A binder for this site has two chemical problems to solve at once. An exposed strand offers backbone groups that need hydrogen-bond partners, while the helices beside it present a hydrophobic surface fringed with charged side chains. The target is a transcriptional regulator from a Candidatus Bathyarchaeota archaeon, and the starting design was a 67-residue minibinder. All structures and binding effects described here were predicted by computation, and none was measured.

Target sequence: METGRRDFNVKLTVRRNGLEIVVEAPVEKLLSELDSLAELFSKAVEKFSVKAQTAAGMVEEAEYPSIKPSRSTTGNLQALFSTAWGQTPRSLSEVSKALEVNGVPDSPSNVTVYLKRLVAKGFLRRILKEGKYYYYRIPEESG

Starting binder sequence: SPDDDEIVEQEFELSNGDVLIFTYTKRSQRRELRRFFRAALRAFGSPENREQLQELARRFAIPLALQ

Computed backbone of the complex, before any changes:
């Protein structure tokens, strides 16, 4: 207590099965309560995870598709959105993360430009939801 | 120091899909951060991820914040 000249707040966020807990406190206080918080969170996750899993009915694969890297970001985006992963609407952050996981990162500004070009070409569709754009691939009109 | 208020965020995705995110400032003392990371990984980590949690603690939390 006396050793801390300033209170150093830290924040811990734990996300599990769609449930999230955020705790922000001075380090020493958080250290003393971590075991209790973890137990409480585990019980909450168990209780709500069954409900959320049933309600969602979807699988967050949490995994990004593997693509054959190309020298161009446009080529990498085309490869990403040619997988099943790309048929679900994806935000800029999800697309950027997918590129990063595949070892071909690019700036969000560049990715946005290329996504808009792919929409203009008809390769991707774009929807606006809650003020945010999402992108997905519709294969050539087969239906 | 001029950058003491810079916020640092570290994310650890565990093999079971759990995500732990640590947010702190650069003015935080390294020893206190190491204790915090280790304790949090132990308290919130699941038993099936023990080896992964130990590896993460070695690389990112316990010996050095970013080693």
């Amino acid at each position: 207590m006396e050793t801390g000249r300033r209170d150093f707040n830290v924040k811990l966020t734990v996300r599990r099965n769609g449930l999230e807990i955020v705790v922000e406190a001075p380090v020493e206080k958080l250290l003393s309560e971590l075991d209790s918080l973890a137990e409480l969170f585990s019980k909450a996750v168990e209780k709500f995870s069954v409900k959320a899993q049933t309600a969602a009915g979807m699988v967050e694969e949490a995994e990004y598709p593997s693509i054959k890297p190309s020298r161009s970001t446009t080529g990498n985006l085309q490869a990403l959105f040619s997988t099943a992963w790309g048929q679900t609407p994806r935000s800029l952050s999800e697309v950027s993360k997918a590129l990063e996981v595949n070892g071909v990162p690019d700036s969000p500004s560049n990715v946005t430009v290329y996504l808009k070009r792919l929409v203009a070409k008809g390769f991707l569709r774009r929807i606006l939801k809650e003020g945010k754009y999402y992108y997905y691939r519709i294969p050539e009109e087969s239906g | 120091s001029p950058d003491d208020d810079e916020i640092v965020e570290q994310e650890f995705e565990l093999s079971n899909g759990d995500v732990l995110i640590f947010t702190y400032t650069k003015r935080s003392q390294r020893r206190e951060l190491r204790r915090f990371f280790r304790a949090a990984l132990r308290a919130f980590g699941s038993p099936e991820n023990r080896e992964q949690l130990q590896e993460l603690a070695r690389r990112f939390a316990i010996p050095l914040a970013l080693q």

In the starting model, the binder's second strand paired with the target strand from Lys11 to Arg15, and its first helix lay across the hydrophobic surface. Each mutant was made from the running best and compared with it. Residues below belong to the binder unless identified as the target's.

## Mutant 1: position 28

Proline in place of Ser28 weakened the modelled interaction. This loop serine had only grazed target Phe8, yet the mutant could not be placed reliably on the target. Proline restricts the backbone and removes its amide hydrogen, which may have distorted the loop.

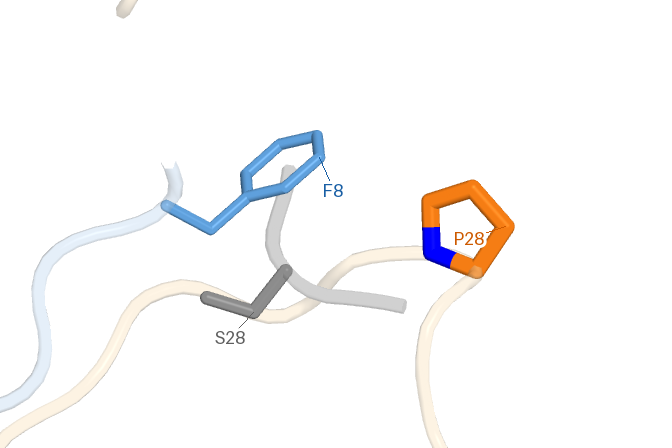
Proline in place of Ser28 near target Phe8, overlaid on the earlier pose, with the old side chain gray, the new one orange and target residues blue. These views use one predicted model apiece and draw its polar contacts as dashes; the discussion ignores those that don't recur across predictions.

## Mutant 2: position 43

Arginine in place of Ala43 was expected to reduce affinity. The alanine, in the first helix, had rested against target Leu34, and no dependable binding arrangement emerged with arginine. A long, charged side chain probably suited this nonpolar contact less well than a methyl group.

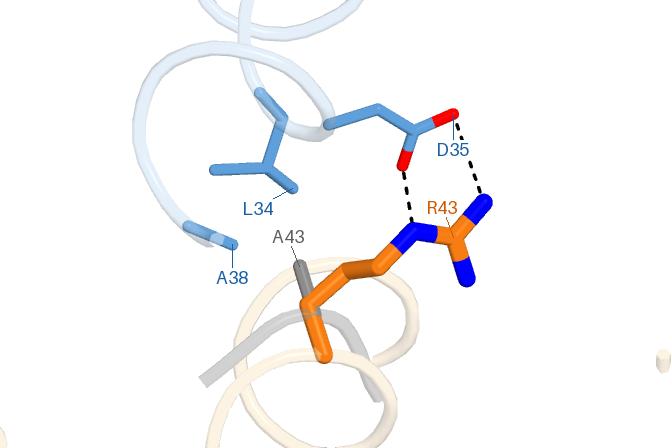
Arginine in place of Ala43, with target Leu34, Asp35 and Ala38.

## Mutant 3: positions 27, 35 and 36

With glutamate in place of Arg27, lysine in place of Arg35 and methionine in place of Phe36, the modelled interaction got weaker. Loop residue Arg27 had sat near the like charge of target Arg6. In the first helix, Arg35 had touched target Leu31, and Phe36 had covered target Val10, Leu12 and Leu30. Losing the aromatic ring may have outweighed any relief of repulsion, but the mutant's placement was uncertain and the three effects could not be separated.

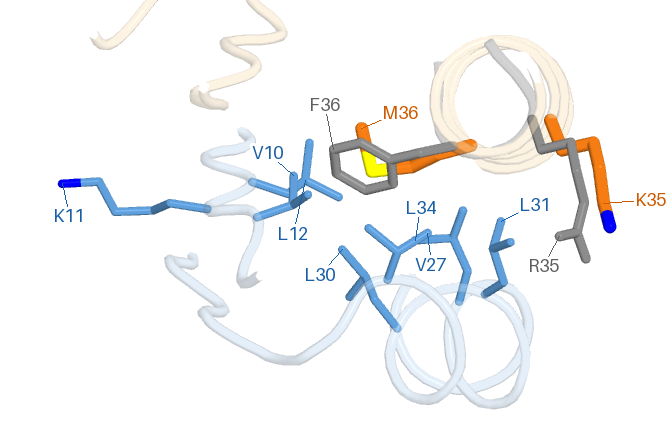
Methionine in place of Phe36 and lysine in place of Arg35, with target residues including Val10, Leu12, Leu30 and Leu31.

## Mutant 4: position 13

Tyrosine in place of Glu13 left predicted affinity essentially unchanged. This first-strand glutamate had made no lasting target contact, and although the binder shifted, tyrosine merely brushed target Ser93. The starting design remained the running best.

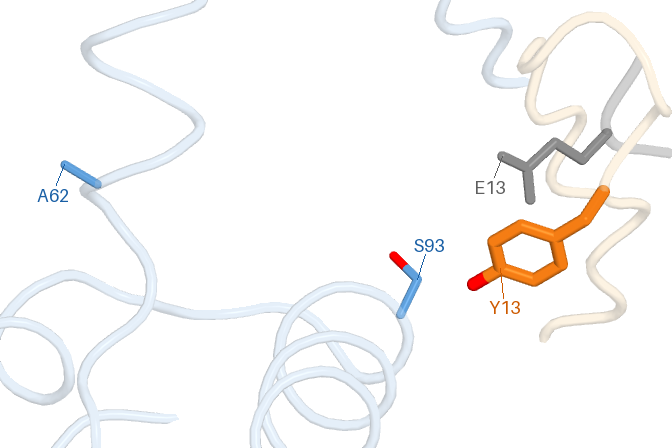
Tyrosine in place of Glu13, with target Ala62 and Ser93.

## Mutant 5: position 32

Isoleucine in place of Glu32 made the modelled interaction much stronger. The glutamate, in the first helix, had lain close to another negative charge, target Glu28. Isoleucine instead nestled against target Arg6, Phe8 and Val27, so the substitution probably both removed repulsion and buried nonpolar surface.

The binder also shifted: Phe36 gained contacts with target Val27 and Leu34, while Leu20 lost its contact with target Val14. This mutant became the running best.

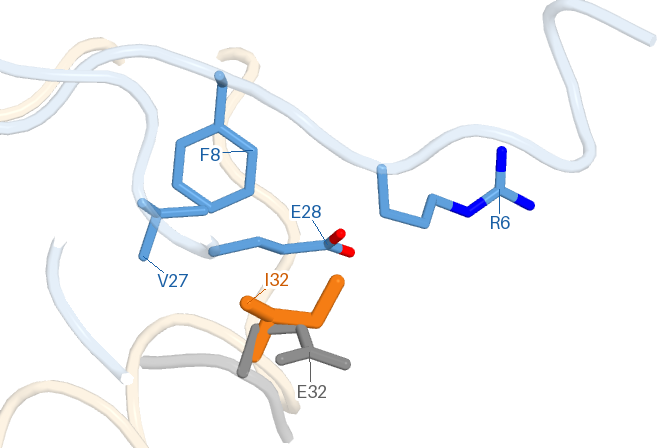
Isoleucine in place of Glu32, with target Arg6, Phe8, Val27 and Glu28.

## Mutant 6: positions 19, 23 and 25

Threonine in place of Val19, glutamate in place of Thr23 and proline in place of Thr25 were together expected to enhance affinity. All lay in the second strand. Position 19 kept its backbone hydrogen bond to target Arg15. Glu23 preserved the backbone bond and packing with target Lys11 and added a salt bridge to it. Pro25 met target Phe8, where threonine had lacked a steady partner.

As the binder moved, Arg27 and Gln29 formed backbone bonds with target Arg5, Gln29 traded target Phe8 for Gly4, and Phe44 lost contact with target Leu34. Charge pairing and the added backbone bonds plausibly helped, though no substitution was tested alone. All three were carried forward.

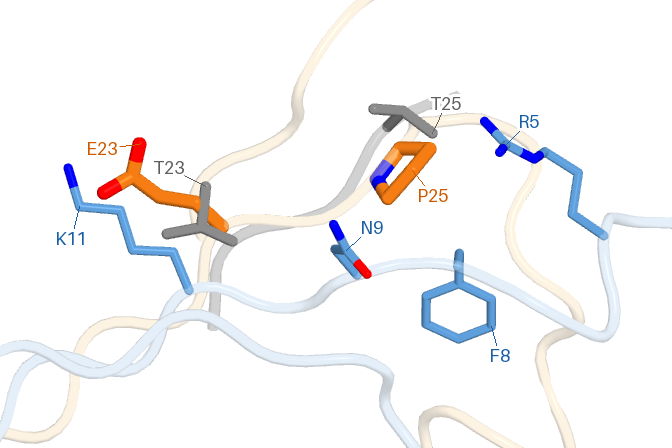
Glutamate in place of Thr23 and proline in place of Thr25, with target Arg5, Phe8, Asn9 and Lys11 and the old binder overlaid on the new pose.

## Mutant 7: position 43

Lysine in place of Ala43 lowered predicted affinity. It exchanged alanine's contact with target Leu34 for packing and a salt bridge with target Asp35. Elsewhere, Phe36 gained target Leu12 and Gln29 lost target Gly4. Taken with the arginine result, this suggested that a small nonpolar contact was worth more here than an exposed charge pair.

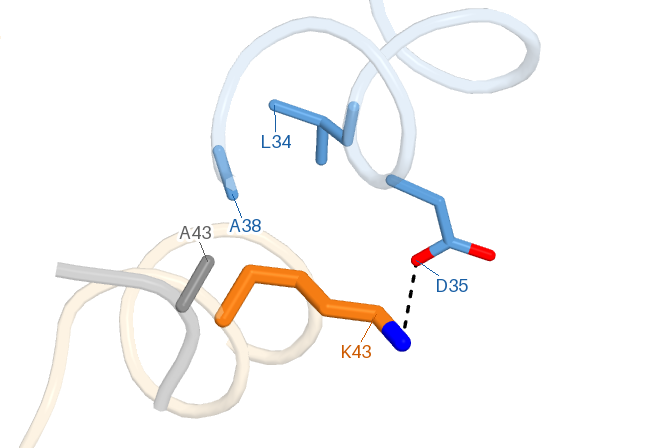
Lysine in place of Ala43, with target Leu34, Asp35 and Ala38, shown in the new pose.

## Mutant 8: position 18

Glycine in place of Asp18 made no appreciable difference to the modelled interaction. This second-strand aspartate had packed and formed a salt bridge with target Arg16, whereas glycine scarcely reached target Arg15 and Arg16. The bridge apparently offered little net benefit, as often happens when water competes for both charges. The running best kept Asp18.

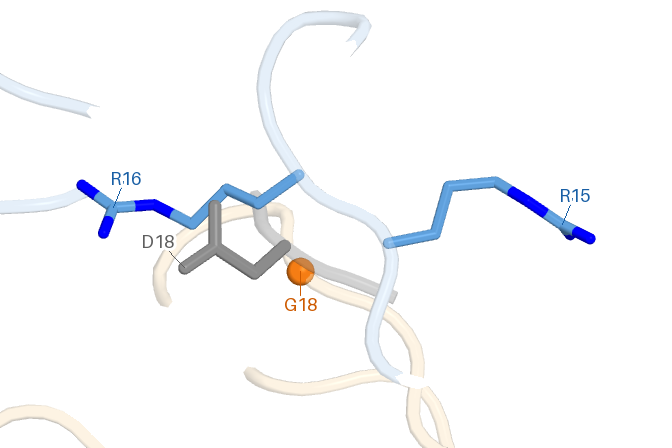
Glycine in place of Asp18, with target Arg15 and Arg16.

## Mutant 9: position 20

Asparagine in place of Leu20 was expected to reduce affinity sharply. In the running best, this second-strand leucine lay against target Val14; the mutant had no convincing bound arrangement. A polar amide is costly to bury without hydrogen-bond partners, which likely made it a poor neighbour for valine.

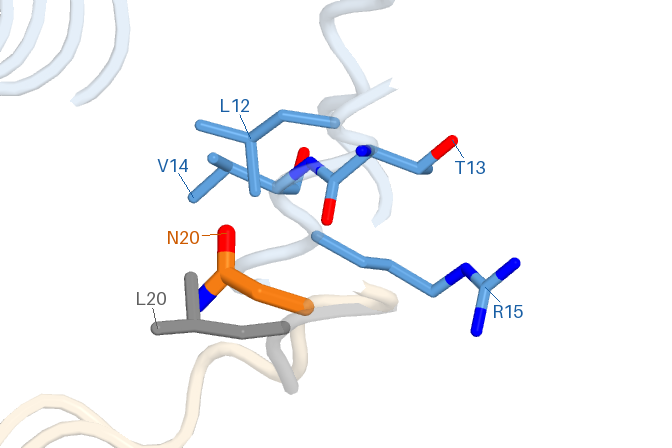
Asparagine in place of Leu20, overlaid on the earlier pose beside target Leu12 through Arg15.

## Mutant 10: positions 30, 59 and 64

Tyrosine in place of Arg30, lysine in place of Arg59 and phenylalanine in place of Leu64 left predicted affinity about level. Arg30, in the first helix, had only skimmed target Glu2, and tyrosine found no steady partner. Position 59 in the second helix and loop position 64 had no lasting target contact before or after. None was retained.

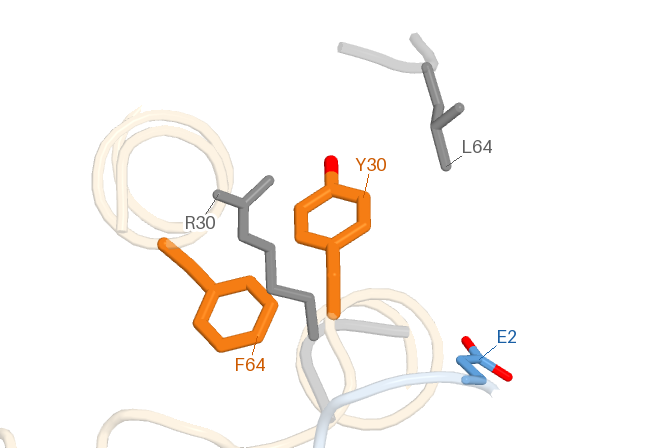
Tyrosine in place of Arg30 and phenylalanine in place of Leu64, with target Glu2.

## Mutant 11: positions 40, 44 and 48

With glutamine in place of Ala40, serine in place of Phe44 and arginine in place of Glu48, the modelled interaction became far weaker. In the first helix, Ala40 had touched target Leu34, and Phe44 had spanned target Leu12, Val14, Leu37, Ala38 and Phe41. Loop residue Glu48 had no steady target contact. The mutant could not be positioned with confidence. Losing the broad aromatic contact was a likely cause, though it was not isolated.

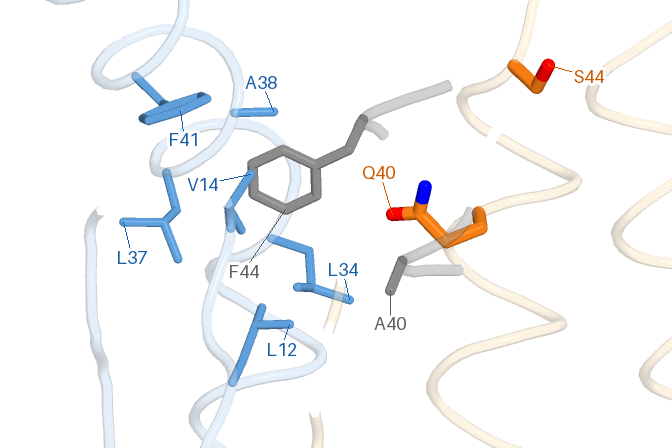
Serine in place of Phe44 and glutamine in place of Ala40, overlaid on the earlier pose with target Leu12, Val14, Leu34, Leu37, Ala38 and Phe41.

## Mutant 12: position 51

Alanine in place of Glu51 reduced predicted affinity. Neither residue at this second-helix position steadily touched the target, so the contacts did not explain the result.

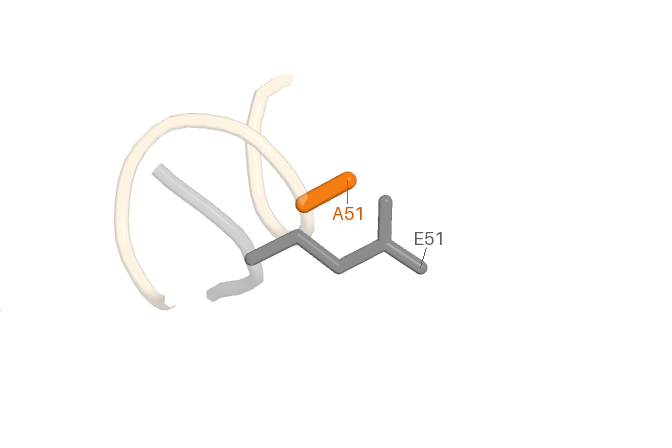
Alanine in place of Glu51, shown in the new pose, with no target residue near enough to draw.

## Mutant 13: positions 18, 19 and 51

Tryptophan in place of Asp18, asparagine in place of Thr19 and glutamine in place of Glu51 gave a weaker modelled interaction. Tryptophan gave up the salt bridge but contacted target Val14, Arg16, Phe41 and Ser42. Asn19 kept the backbone bond to target Arg15, and Gln51 stayed off the interface.

The binder shifted, gaining a hydrogen bond from Asn16 to target Arg16 and contacts from Phe22 to target Val10 and Lys11. However, Arg27 and Gln29 lost their backbone bonds to target Arg5, and Gln29 left target Gly4. Gains at one end of the strand may have cost more at the other, though no single substitution could be blamed.

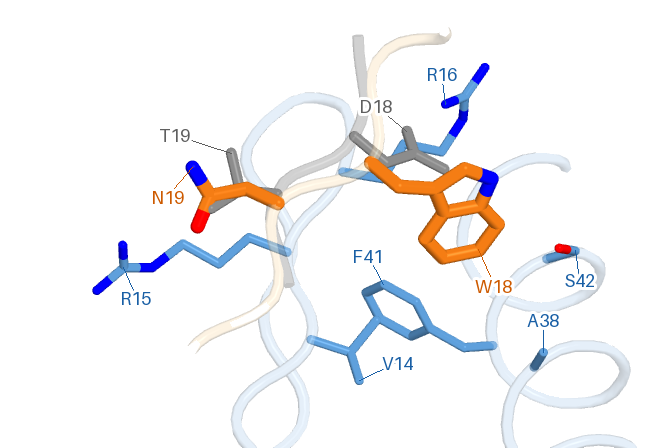
Tryptophan in place of Asp18 and asparagine in place of Thr19, shown in the new pose with target residues including Val14, Arg15, Arg16 and Phe41.

## Mutant 14: position 29

Lysine in place of Gln29 was expected to reduce affinity. This loop position kept its contact with target Glu2 and its backbone bond to target Arg5, but now leaned on target Arg6 instead of Gly4. Adding positive charge beside two arginines may have been unfavorable.

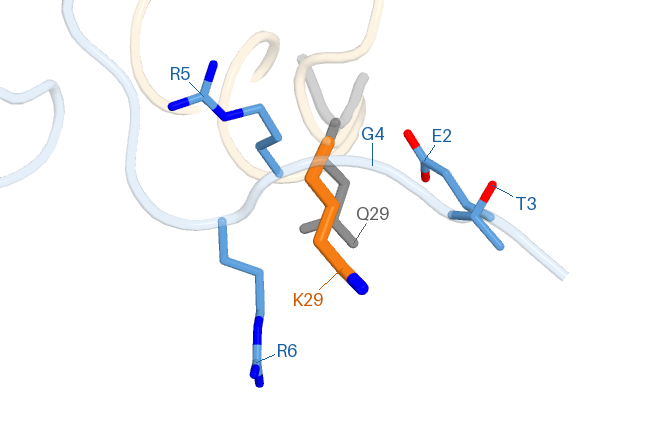
Lysine in place of Gln29, with target Glu2 through Arg6.

## Mutant 15: positions 31, 35 and 51

Asparagine in place of Arg31, glutamate in place of Arg35 and isoleucine in place of Glu51 greatly weakened the modelled interaction. In the first helix, position 31 lost target Glu2, and position 35 kept target Leu31 but lost its salt bridge to target Glu28. Position 51 still had no target partner.

Elsewhere, Glu23 lost its bridge to target Lys11, Gln29 moved from target Gly4 to Arg6, and Ile32 gained target Glu28. Making the helix more negative near two target glutamates probably hurt, although replacing Glu51 could also have contributed.

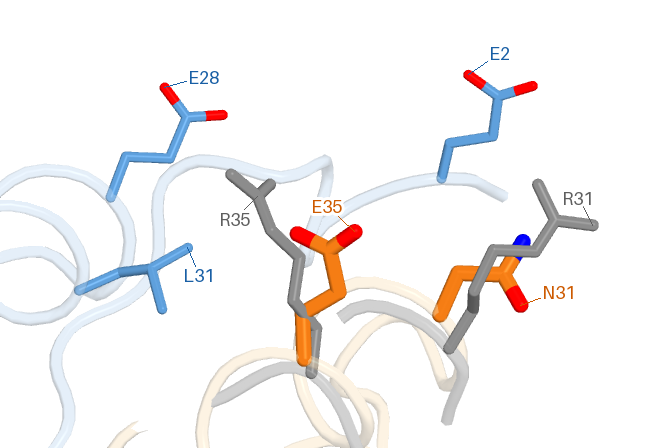
Glutamate in place of Arg35 and asparagine in place of Arg31, with target Glu2, Glu28 and Leu31.

## Mutant 16: position 24

With leucine in place of Tyr24, predicted affinity fell steeply. This second-strand tyrosine had only lightly touched target Asn9 and Val10. Leucine packed against target Val10, but the binder shifted and both Arg27 and Gln29 lost their backbone bonds to target Arg5. Tyrosine may have supported the binder shape that those bonds required.

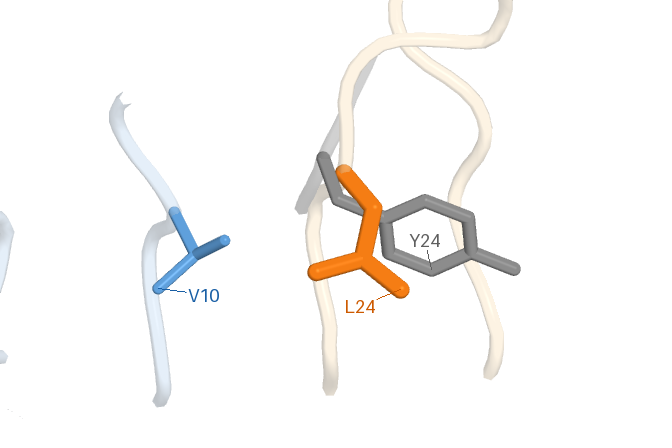
Leucine in place of Tyr24, with target Val10, shown in the new pose.

## Mutant 17: positions 24, 40 and 48

Isoleucine in place of Tyr24, lysine in place of Ala40 and tyrosine in place of Glu48 were expected to reduce affinity greatly. Ile24 and Ile32 gained contact with target Val10, Lys40 still met target Leu34, and position 48 remained unengaged. The binder moved, again losing both backbone bonds to target Arg5, along with the contact from Gln29 to target Gly4. The resemblance to the leucine mutant implicated the loss of Tyr24, without clearing the other substitutions.

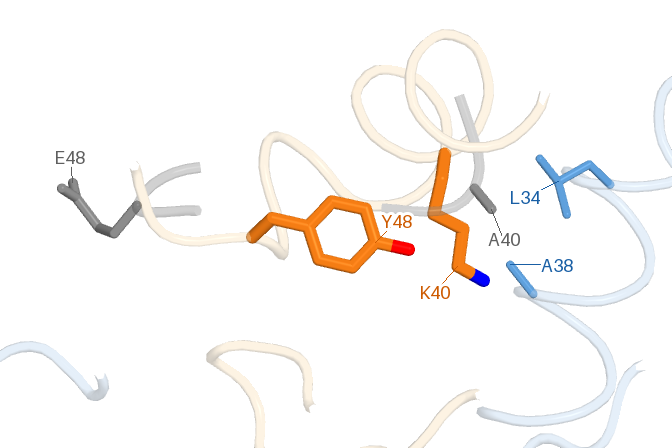
Lysine in place of Ala40 and tyrosine in place of Glu48, with target Leu34 and Ala38, shown in the new pose.

## Mutant 18: position 18

Isoleucine in place of Asp18 strengthened the modelled interaction. It surrendered the salt bridge but still lay against target Arg16 and also reached target Phe41, while Asn16 gained a backbone hydrogen bond to target Arg16. Glycine had suggested that the charge was dispensable. Isoleucine apparently added useful nonpolar packing without the displacement seen in the tryptophan-containing mutant. It joined the running best.

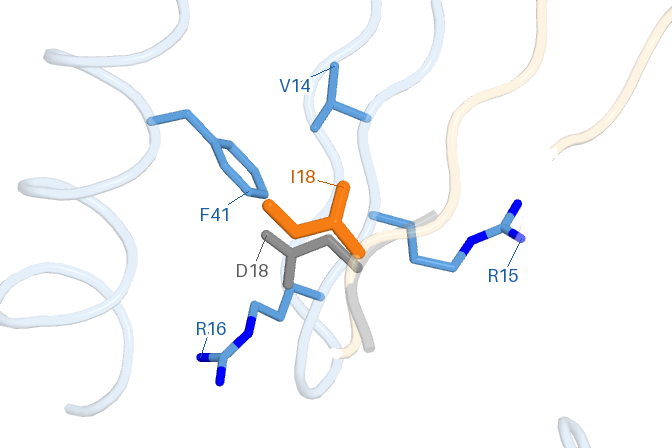
Isoleucine in place of Asp18, with target Val14, Arg15, Arg16 and Phe41, shown in the new pose.

## Mutant 19: position 22

Leucine in place of Phe22 lowered predicted affinity. Both side chains met target Leu12 from the second strand, so the contacts offered no clear explanation. The larger ring may have filled the space better, and Phe22 was kept.

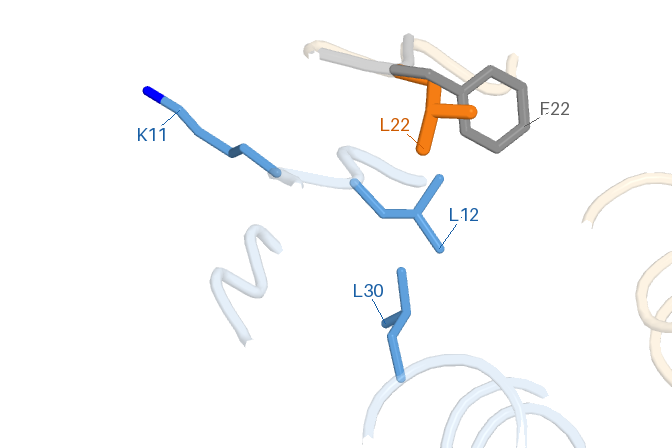
Leucine in place of Phe22, with target Lys11, Leu12 and Leu30.

## The resulting design

Mutant 18 was the overall best, with a far stronger modelled interaction than the starting design. It carried isoleucine in place of Asp18, threonine in place of Val19, glutamate in place of Thr23, proline in place of Thr25 and isoleucine in place of Glu32. Its interface was predicted with confidence.

Final binder sequence: SPDDDEIVEQEFELSNGITLIFEYPKRSQRRILRRFFRAALRAFGSPENREQLQELARRFAIPLALQ

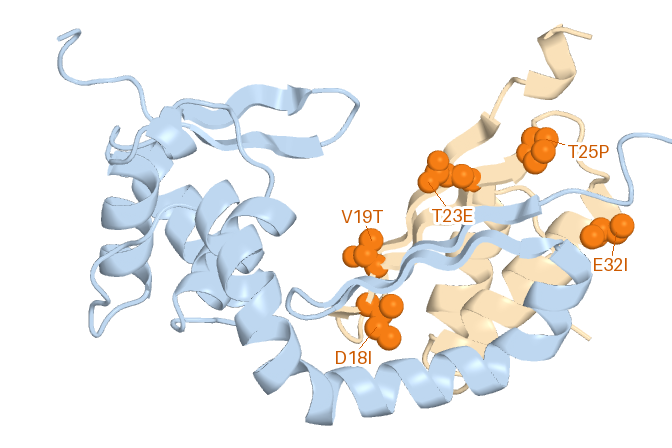
The final complex, with the target pale blue, the binder pale orange and side chains that differ from the start as orange spheres.

## What this target wants from a binder

The predictions favored an extended run of backbone hydrogen bonds, joining binder positions 19, 21 and 23 to target Arg15, Thr13 and Lys11, and positions 27 and 29 to target Arg5. Along the strand, they favored hydrophobic side chains: Ile18 against target Phe41, Leu20 against target Leu12 and Val14, and aromatic Phe22 against target Leu12. Tyr24 mattered despite little direct contact. Glu23 opposite target Lys11 and Pro25 against target Phe8 were favored as part of a group with Thr19.

On the helix, the clearest preference was for nonpolar Ile32 beside target Phe8 and Val27. The best model also kept aromatic Phe36 and Phe44 across the hydrophobic surface, small alanines at 40 and 43 against target Leu34, and Arg35 paired with target Glu28. Of these five, only position 43 was tested alone.

The predictions argued against a polar residue at 20, an aliphatic one at 24, proline at 28, lysine at 29, negative charge near target Glu28 and long basic side chains at 43. Every mutant that replaced Glu51 also fared worse, for reasons the contacts did not reveal. Overall, the models favored added nonpolar packing only when the backbone pairing stayed intact.